# Laboratory notes on a minibinder for a PEP-CTERM protein

The target is a PEP-CTERM sorting domain-containing protein from Accumulibacter sp., and the binder is an 82-residue minibinder. The site poses a mixed chemical problem. Greasy side chains (F119, F138, I141, I218) lie among asparagines (N121, N139, N165), one acid (E143) and glycine-rich loops with exposed backbone. A binder has to bury oil here without leaving polar groups unsatisfied. Every structure and every binding outcome below is computed, not measured, so each is a prediction.

Target sequence: MHSFASHRSRQESHMKIKMRFVAALGAAATCAIAQAAPINQVAYASLTGTQVVTFDDVAGGAAPGTNYNGVFVSSGASFAERFAGQTNTPSGGFDVLSGAPTASLSLAVGAPNQNLNVFINAGSQVLTGLGPSGFPDFNAIGEGSFAVLFSTDQSEFGFQLVGGNAGSATIDFFRRDGSLIDRIVVGGLADAFYGFSRDGGTFDIAGISIFNDDGAGIGFDNLKHDVKSDGTVPEPGTLLLVGAALASLAGRRRFFPS

Starting binder sequence: EELEIDLTDKNTKPLIKLAGQFNVKAKQDGDIITIIFDNFFEAIRFIKTLARSSDEIRYKILSIEEFEDDEGKIKVRLKLKL

Predicted complex (target, then binder):
């Protein structure tokens, strides 16, 4: 059983507390307050994985960058607005995700020009979700959600956040069958590195979705995870996609020697 | 005289005031305003705040460009046309 690693402690059960603790005389009756979280927020630097998504292997460029209306792959991780089965109900210009993903987690793209973009910020490519104002409107940049899907299950996840201005991000961790592991709300967003680990080190994180209400919108870089992902994930028409990929590979070896 | 600055309800004051709130300098040369930010997200936040806080100022974004300052830091130059 893990305590919240994000607080070295205060005491466990421990410090912020209040609620707790006067209410904590009742807390033994309501044990839920003391339960270890399925996902613990940790320092990004404490993550041990070597897999980092920098978005340097995809088109981006000077702001507003490159518009992605489809699923794209970067460093073996697959990206779109949300998971199939989730509903996007924008509020105040920001994507808001709700609902359970379908069994066999799969990505769903946003409406045209409302999916994702990548652009150079301070010399580095960053990912943002596009809100309902849509690419190339600067108002859309960073107001949309994104989802990342790995071909292999993970035990940790982290990212560098840019554009933080005291707002909040809602981060949902899902198993491959679409069930929720945990929802983490990170408030007081800043330009900082954020890390998360699965309680007990279990390898069952298949994907993560993130949406925010930070007034400037936010971007993401240096996504860290621990198990190599090769970009082969299910999506509608997966059989056709696999067949096309195999045919293309065969054709390249024999038909197009370039 | 052909400068499209509405001095009665859409002038440079709200834009200069907002730049002050962002702790950045705005420089005006005719109908062009230049503002330097530390990064693109600060420039985007400024544009979003401007768009949400006043419908009365008319402007066109001419460019948002990264550049390296004399200290080797990456900065962003926003140019607006009023």
């Amino acid at each position: 059983m893990h305590s919240f690693a994000s607080h070295r402690s205060r005491q466990e059960s421990h410090m912020k507390i209040k609620m707790r603790f006067v209410a904590a005389l009742g807390a033994a009756a309501t044990c839920a307050i003391a339960q270890a979280a399925p996902i613990n927020q940790v320092a990004y630097a404490s993550l041990t994985g070597t897999q980092v998504v920098t978005f340097d292997d995809v088109a981006g460029g000077a702001a507003p960058g490159t518009n992605y209306n489809g699923v794209f792959v970067s460093s073996g991780a697959s990206f779109a607005e949300r998971f199939a089965g989730q509903t996007n109900t924008p509020s105040g210009g920001f994507d808001v995700l709700s609902g359970a993903p379908t069994a066999s987690l799969s990505l769903a793209v946003g409406a045209p020009n409302q999916n994702l973009n990548v652009f150079i910020n301070a010399g580095s490519q960053v990912l943002t979700g596009l809100g309902p104002s849509g690419f190339p409107d600067f108002n859309a940049i960073g107001e949309g959600s994104f989802a990342v899907l790995f071909s292999t299950d993970q035990s940790e996840f982290g990212f560098q956040l840019v554009g933080g201005n005291a707002g909040s991000a809602t981060i949902d961790f899902f198993r491959r069958d679409g069930s929720l592991i945990d929802r983490i709300v990170v408030g007081g967003l800043a330009d900082a590195f954020y890390g998360f680990s699965r309680d007990g080190g279990t390898f069952d994180i298949a994907g993560i979705s993130i949406f925010n209400d930070d007034g400037a919108g936010i971007g993401f870089d240096n996504l860290k995870h621990d198990v190599k992902s090769d970009g082969t994930v299910p999506e509608p028409g997966t059989l056709l996609l696999v067949g096309a990929a195999l045919a293309s590979l065969a054709g390249r070896r024999r038909f197009f020697p370039s | 005289e052909e400068l499209e600055i509405d001095l009665t309800d859409k002038n440079t004051k709200p834009l200069i005031k907002l730049a002050g709130q962002f702790n950045v300098k705005a420089k005006q040369d005719g109908d062009i305003i230049t503002i330097i930010f530390d990064n693109f997200f600060e420039a985007i936040r400024f544009i979003k705040t401007l768009a949400r806080s006043s419908d009365e100022i008319r402007y066109k974004i001419l460019s948002i460009e990264e550049f390296e300052d004399d200290e080797g830091k990456i900065k962003v130059r926003l140019k607006l046309k009023l």

The binder meets this site mainly with helix 2. F40, F41 and I44 cover the greasy patch, R45 and K48 reach toward the polar edge, and E66 on strand 3 bonds to the backbone of A122 and G123. Each mutant is compared with the incumbent, the best design so far, which at first is the starting design.

## Mutant 1: R45Y

The replacement is at binder position 45 on helix 2, where R45 packs against the target's N165 and A216. Following R45Y, this binder is predicted to bind the target more tightly, and it becomes the incumbent. Y45 keeps both contacts, adds G215 and forms a hydrogen bond to N165. The likely reason is that tyrosine pairs a broad aromatic face with a polar hydroxyl, which suits an asparagine beside small residues.

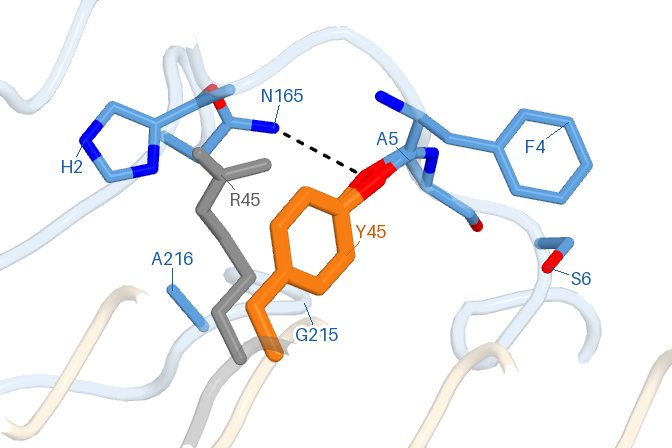
R45Y close-up, with the old side chain in gray, the new one in orange, and target residues, including N165, G215 and A216, in blue. The close-ups each come from a single predicted structure, whose polar contacts are dashed; some don't hold up in repeat predictions, and the text doesn't count them.

## Mutant 2: F41M

F41, on helix 2, lies against the target's F119, N121, T128, V162, G163, G217, I218 and G219. Its replacement is methionine. Predicted binding of the target after F41M improves, and the mutant is the new incumbent. M41 touches fewer residues (F119, N121, V162, G163, I218), though its backbone now bonds to N121. Elsewhere, N39 gains N121 and A122, F40 gains A62, and contacts from E66 and I74 to A122 disappear. Methionine keeps the surface hydrophobic, but the contacts alone do not clearly explain the gain.

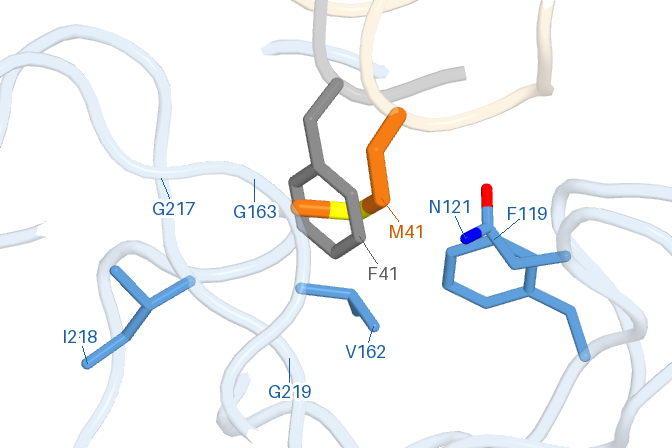
F41M close-up, with target residues F119, N121, V162, G163 and I218 among those drawn.

## Mutant 3: F40Y with A51Y

Two replacements on helix 2 come together. F40 packs against A62, A63 and F119, and its backbone bonds to N121; A51 only grazes N139. The modeled complex suggests that the pair, versus the incumbent, does not appreciably change binding, so the incumbent stays. Y40 repeats every contact of F40, and Y51 still only grazes N139. With so little altered at the interface, a neutral result is unsurprising.

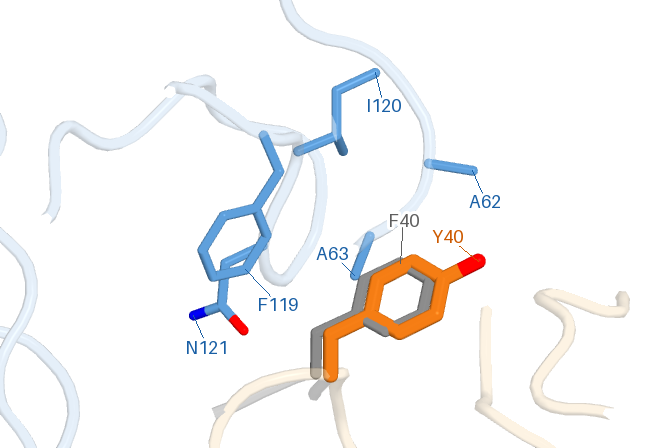
F40Y close-up, with target residues A62, A63, F119, I120 and N121.

## Mutant 4: K48H

K48, on helix 2, packs against N139 and E143, forms a salt bridge with E143, and bonds to the backbone of I141 and A216. Carrying K48H, the binder is predicted to bind worse than the incumbent, which is retained. H48 bonds to more of the target's backbone (F138, N139, I141, G215, A216) but has no salt bridge. Histidine is usually mostly uncharged at neutral pH, so weaker attraction to E143 is a plausible cause.

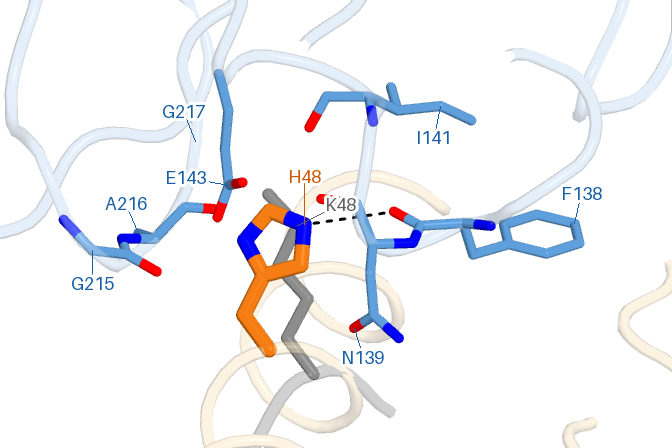
K48H close-up, with target residues N139, I141, E143 and A216 among those drawn.

## Mutant 5: R52M

R52 sits further along helix 2, where it forms a salt bridge with the target's E143. Predicted effect on affinity, R52M: detrimental. The incumbent is unchanged. M52 makes no steady contact with the target. Methionine carries no charge, so it probably offers E143 little in return for the lost arginine.

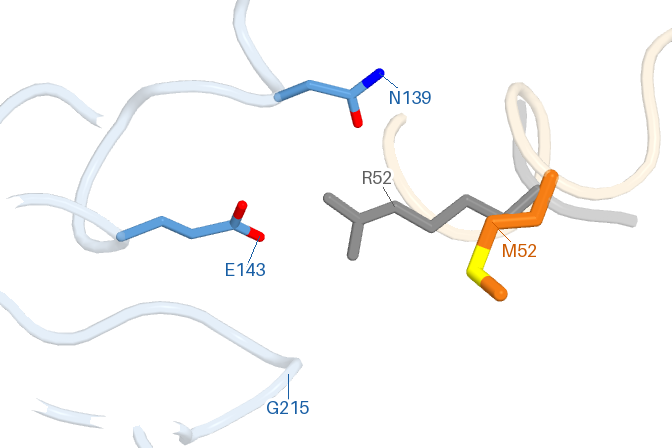
R52M close-up, with target residues N139, E143 and G215.

## Mutant 6: Y45N

Position 45 is revisited. Y45 bonds to N165 and packs against N165, G215 and A216; asparagine is the replacement. Following Y45N, this binder is predicted to bind the target far less tightly, and the incumbent stays. N45 retains only A216. Nearby, F40 loses A62, I44 loses F119 and I47 loses F138. Asparagine is small and has no aromatic ring, so it probably cannot cover the same surface.

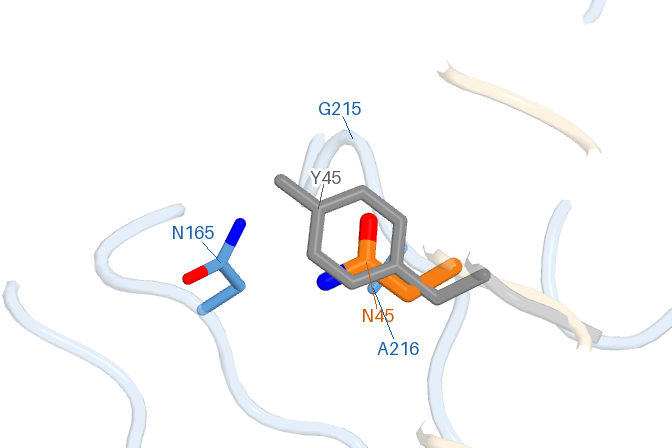
Y45N close-up, with target residues N165, G215 and A216.

## Mutant 7: N39L

N39 lies in the loop just before helix 2 and packs against the target's N121 and A122. Leucine replaces it. Predicted binding of the target after N39L deteriorates sharply, and the incumbent is kept. The model does not settle on a trustworthy arrangement for this mutant, so there are no new contacts to read. Leucine's lack of polar groups beside N121 may matter, but that remains a guess.

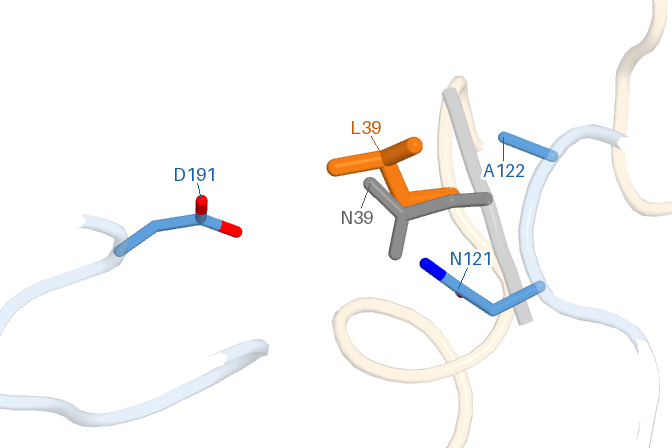
N39L close-up, with target residues N121, A122 and D191.

## Mutant 8: A51Q

A51, on helix 2, only grazes N139, and glutamine now takes its place. The modeled complex suggests that A51Q, versus the incumbent, leaves binding about the same, so nothing is carried forward. Q51 does form a hydrogen bond to N139, and R52 gains one to the same residue. These added polar contacts bring no predicted benefit, and the model does not show why.

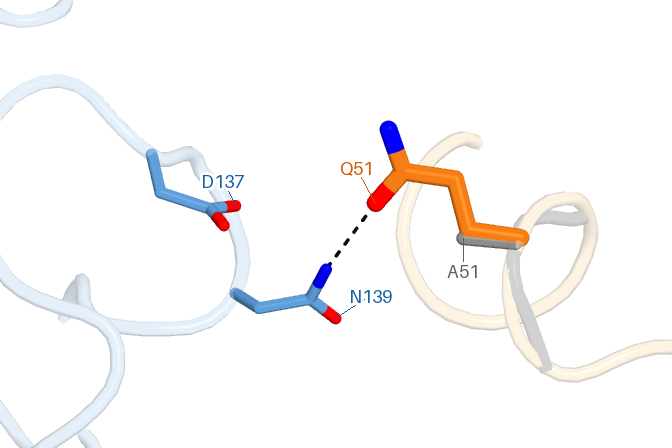
A51Q close-up, with target residues D137 and N139.

## Mutant 9: K48L

K48 again has its salt bridge to E143, its packing against N139 and E143, and its bonds to the backbone of I141 and A216. The replacement is leucine. Carrying K48L, the binder is predicted to bind far worse than the incumbent, which remains in place. No dependable pose emerges, so new contacts cannot be described. Leucine can neither pair with the acid nor hydrogen-bond through its side chain, which is a likely reason.

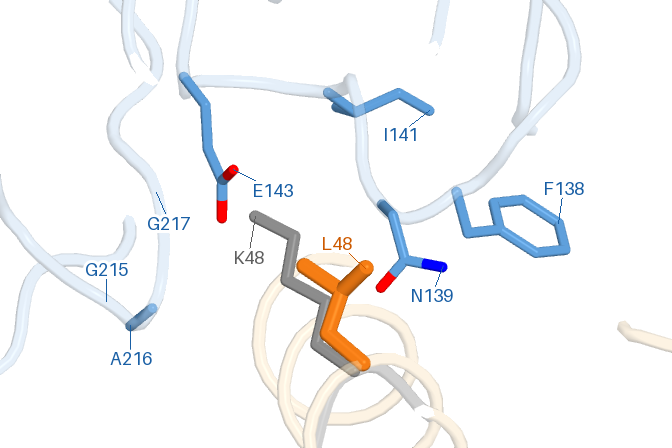
K48L laid onto the earlier design's pose, with target residues N139, I141, E143 and A216 among those drawn.

## Mutant 10: M41Q

M41 packs against F119, N121, V162, G163 and I218, and its backbone bonds to N121. Glutamine replaces it. Predicted effect on affinity, M41Q: strongly detrimental. The incumbent stands. The binder shifts on the target. Q41 keeps the backbone bond and touches V162 and G163, while its side chain bonds to the backbone of A216. K48 trades its own bond at A216 for one at N139. Contact with F119 and I218 is gone, and a polar amide is probably a poor substitute on this greasy surface.

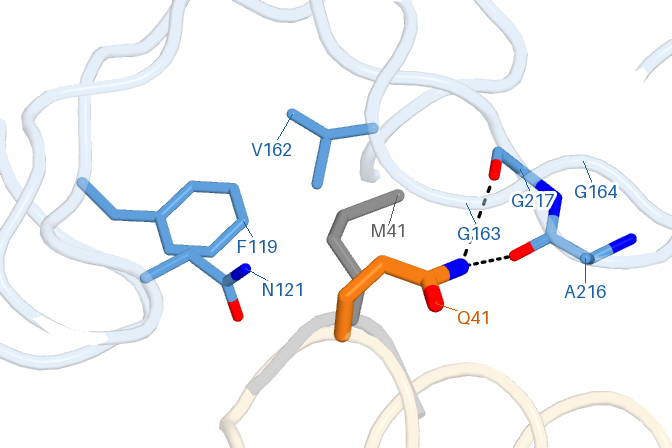
M41Q close-up, with target residues F119, N121, V162, G163, A216 and I218's neighbor G217 among those drawn.

## Mutant 11: Y45K

Lysine now replaces Y45, the residue that bonds to N165 and packs against N165, G215 and A216. Following Y45K, this binder is predicted to bind the target much less tightly, and the incumbent stays. K45 still packs against N165 and A216 but loses G215 and the hydrogen bond. A flexible charged chain probably does not replace the aromatic ring.

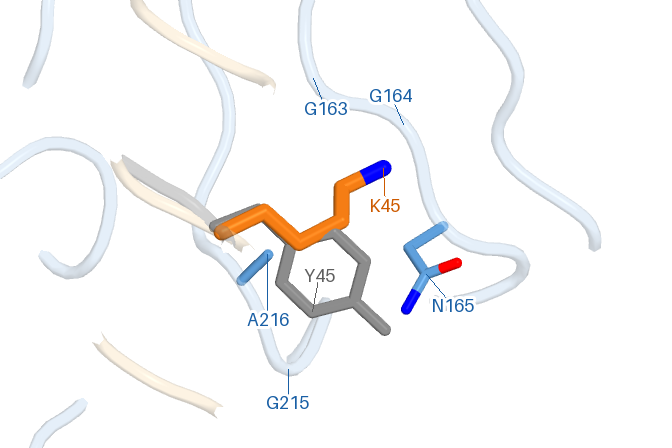
Y45K close-up, with target residues N165, G215 and A216 among those drawn.

## Mutant 12: E66N

E66, on strand 3, makes only slight contact with I120 and G123 in the incumbent. Predicted binding of the target after E66N deteriorates, and the incumbent is retained. N66 grazes I120 alone, while F40 loses A62 and I44 loses F119. The replacement removes a negative charge, which may count, but such thin local contacts do not establish the cause.

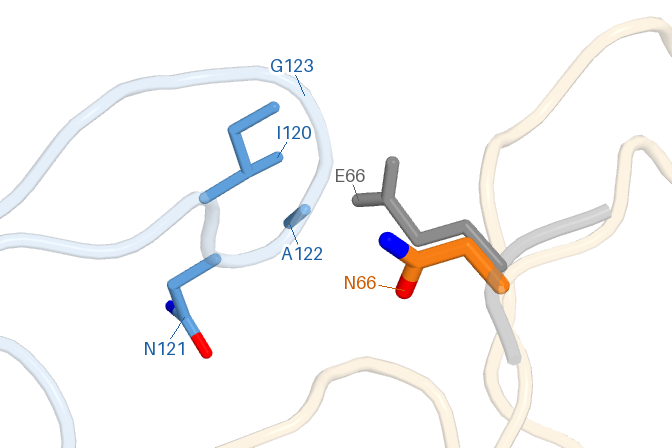
E66N close-up, with target residues I120, N121, A122 and G123.

## Mutant 13: E66K

The same glutamate, with the same slight contacts to I120 and G123, now becomes lysine. The modeled complex suggests that E66K, versus the incumbent, loosens binding greatly, so the incumbent remains. K66 grazes only I120. Reversing the charge appears unfavorable here, although the contacts do not show what the glutamate is answering.

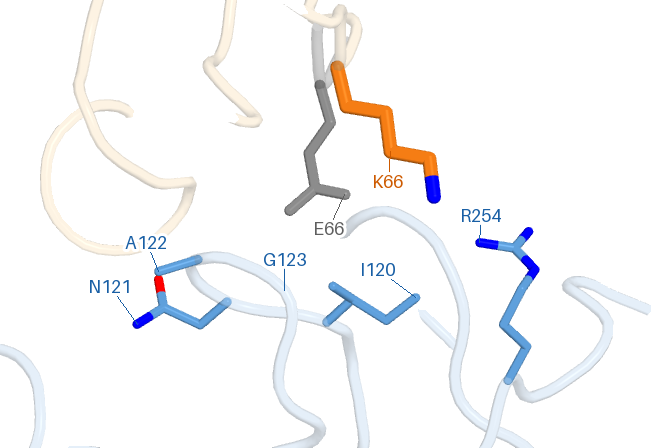
E66K close-up, with target residues I120, N121, A122, G123 and R254.

## Mutant 14: I44V

I44, on helix 2, packs against F119, F138 and I141. Valine is the replacement. Carrying I44V, the binder is predicted to bind far worse than the incumbent, which is kept. V44 reaches only F138; F40 picks up I141 but loses A62. Valine is one carbon shorter, so it probably fills this greasy patch less completely.

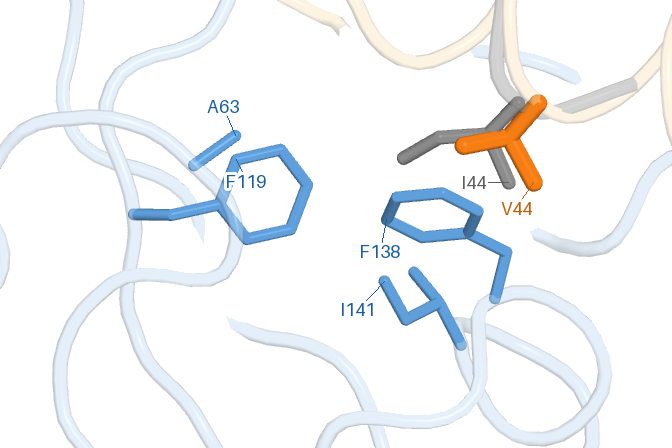
I44V close-up, with target residues A63, F119, F138 and I141.

## Mutant 15: F40Y with R52K

F40Y returns, now paired with R52K. F40 packs against A62, A63 and F119 with a backbone bond to N121, and R52 forms its salt bridge with E143. Predicted effect on affinity, F40Y with R52K: none of note. The incumbent stays. Y40 reproduces the contacts of F40, whereas K52 loses the salt bridge and grazes G215. Lysine does keep the positive charge, which may soften the loss, but the pairing prevents a firm reading of either position.

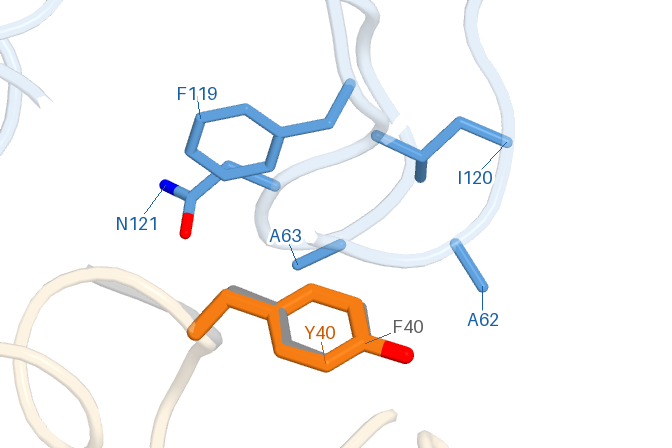
F40Y close-up, with target residues A62, A63, F119, I120 and N121.

## Mutant 16: I47R

I47, on helix 2, packs against F138, and arginine replaces it. Following I47R, this binder is predicted to bind the target far less tightly, leaving the incumbent in place. R47 bonds to N139 but no longer covers F138. F40 also loses A62, and I44 loses F119. Putting a charge where a greasy side chain met an aromatic ring is the likely fault.

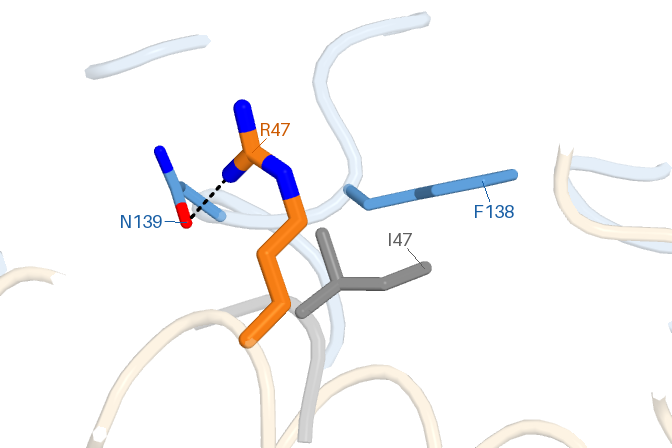
I47R close-up, with target residues F138 and N139.

## Mutant 17: I32V with F40S

I32, on strand 2, has no steady contact with the target. F40 packs against A62, A63 and F119, with a backbone bond to N121. Both are replaced together. Predicted binding of the target after I32V with F40S improves, and this mutant becomes the incumbent. V32 still touches nothing on the target. S40 gives up A62 and A63, keeps F119 and the backbone bond, packs against N121, and adds a side-chain bond to the backbone of I120. E66 regains A122 and packs against I120. A small polar group may suit the exposed backbone, but the two replacements are not separated, so neither earns the credit.

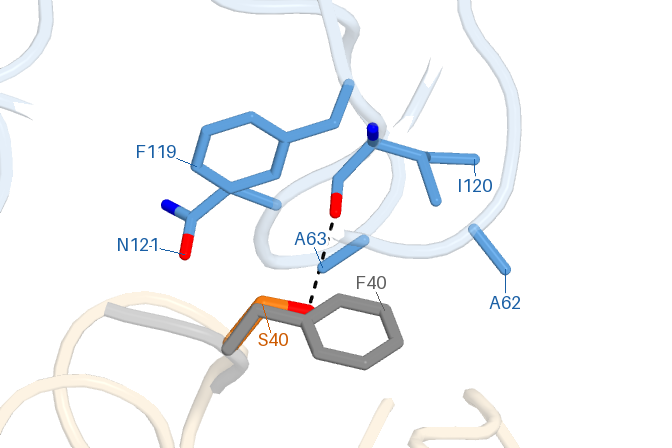
F40S close-up, with target residues A62, A63, F119, I120 and N121.

## The final design

The last incumbent is the overall best. It carries R45Y, F41M, I32V and F40S, and is predicted to bind far better than the starting design, with a confidently modeled interface.

Final binder sequence: EELEIDLTDKNTKPLIKLAGQFNVKAKQDGDVITIIFDNSMEAIYFIKTLARSSDEIRYKILSIEEFEDDEGKIKVRLKLKL

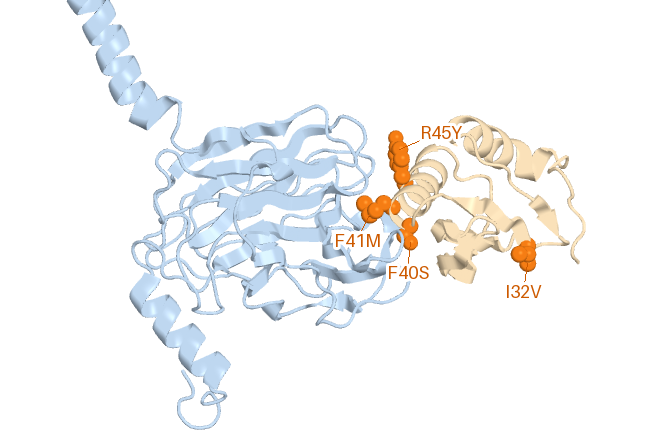
The whole final complex, with the target in pale blue, the binder in pale orange, and side chains that differ from the start as orange spheres.

## What this target wants from a binder

The predictions favor a helix with a greasy face and a polar edge. Positions 41, 44 and 47 carry the greasy face, against F119, F138, I141, V162 and I218. Methionine does best of the three residues seen at 41, and isoleucine is preferred at 44 and 47; shortening 44 or placing polar or charged groups at 41 or 47 is best avoided.

At 45, the predictions favor tyrosine, which meets N165 and A216; arginine, lysine and asparagine all do worse. At 48, lysine suits E143 and the nearby backbone better than histidine or leucine. A positive charge also seems useful at 52, since methionine is worse there, though lysine was seen only alongside F40Y.

Asparagine at 39 and glutamate at 66 are worth keeping, even though the contacts only partly explain why. Position 40 tolerates tyrosine in paired tests, and serine appears in the best design, but its own contribution is unresolved. Position 51 looks permissive. The broader lesson is to match each side chain to its immediate neighbors, because an added hydrogen bond does not by itself predict tighter binding.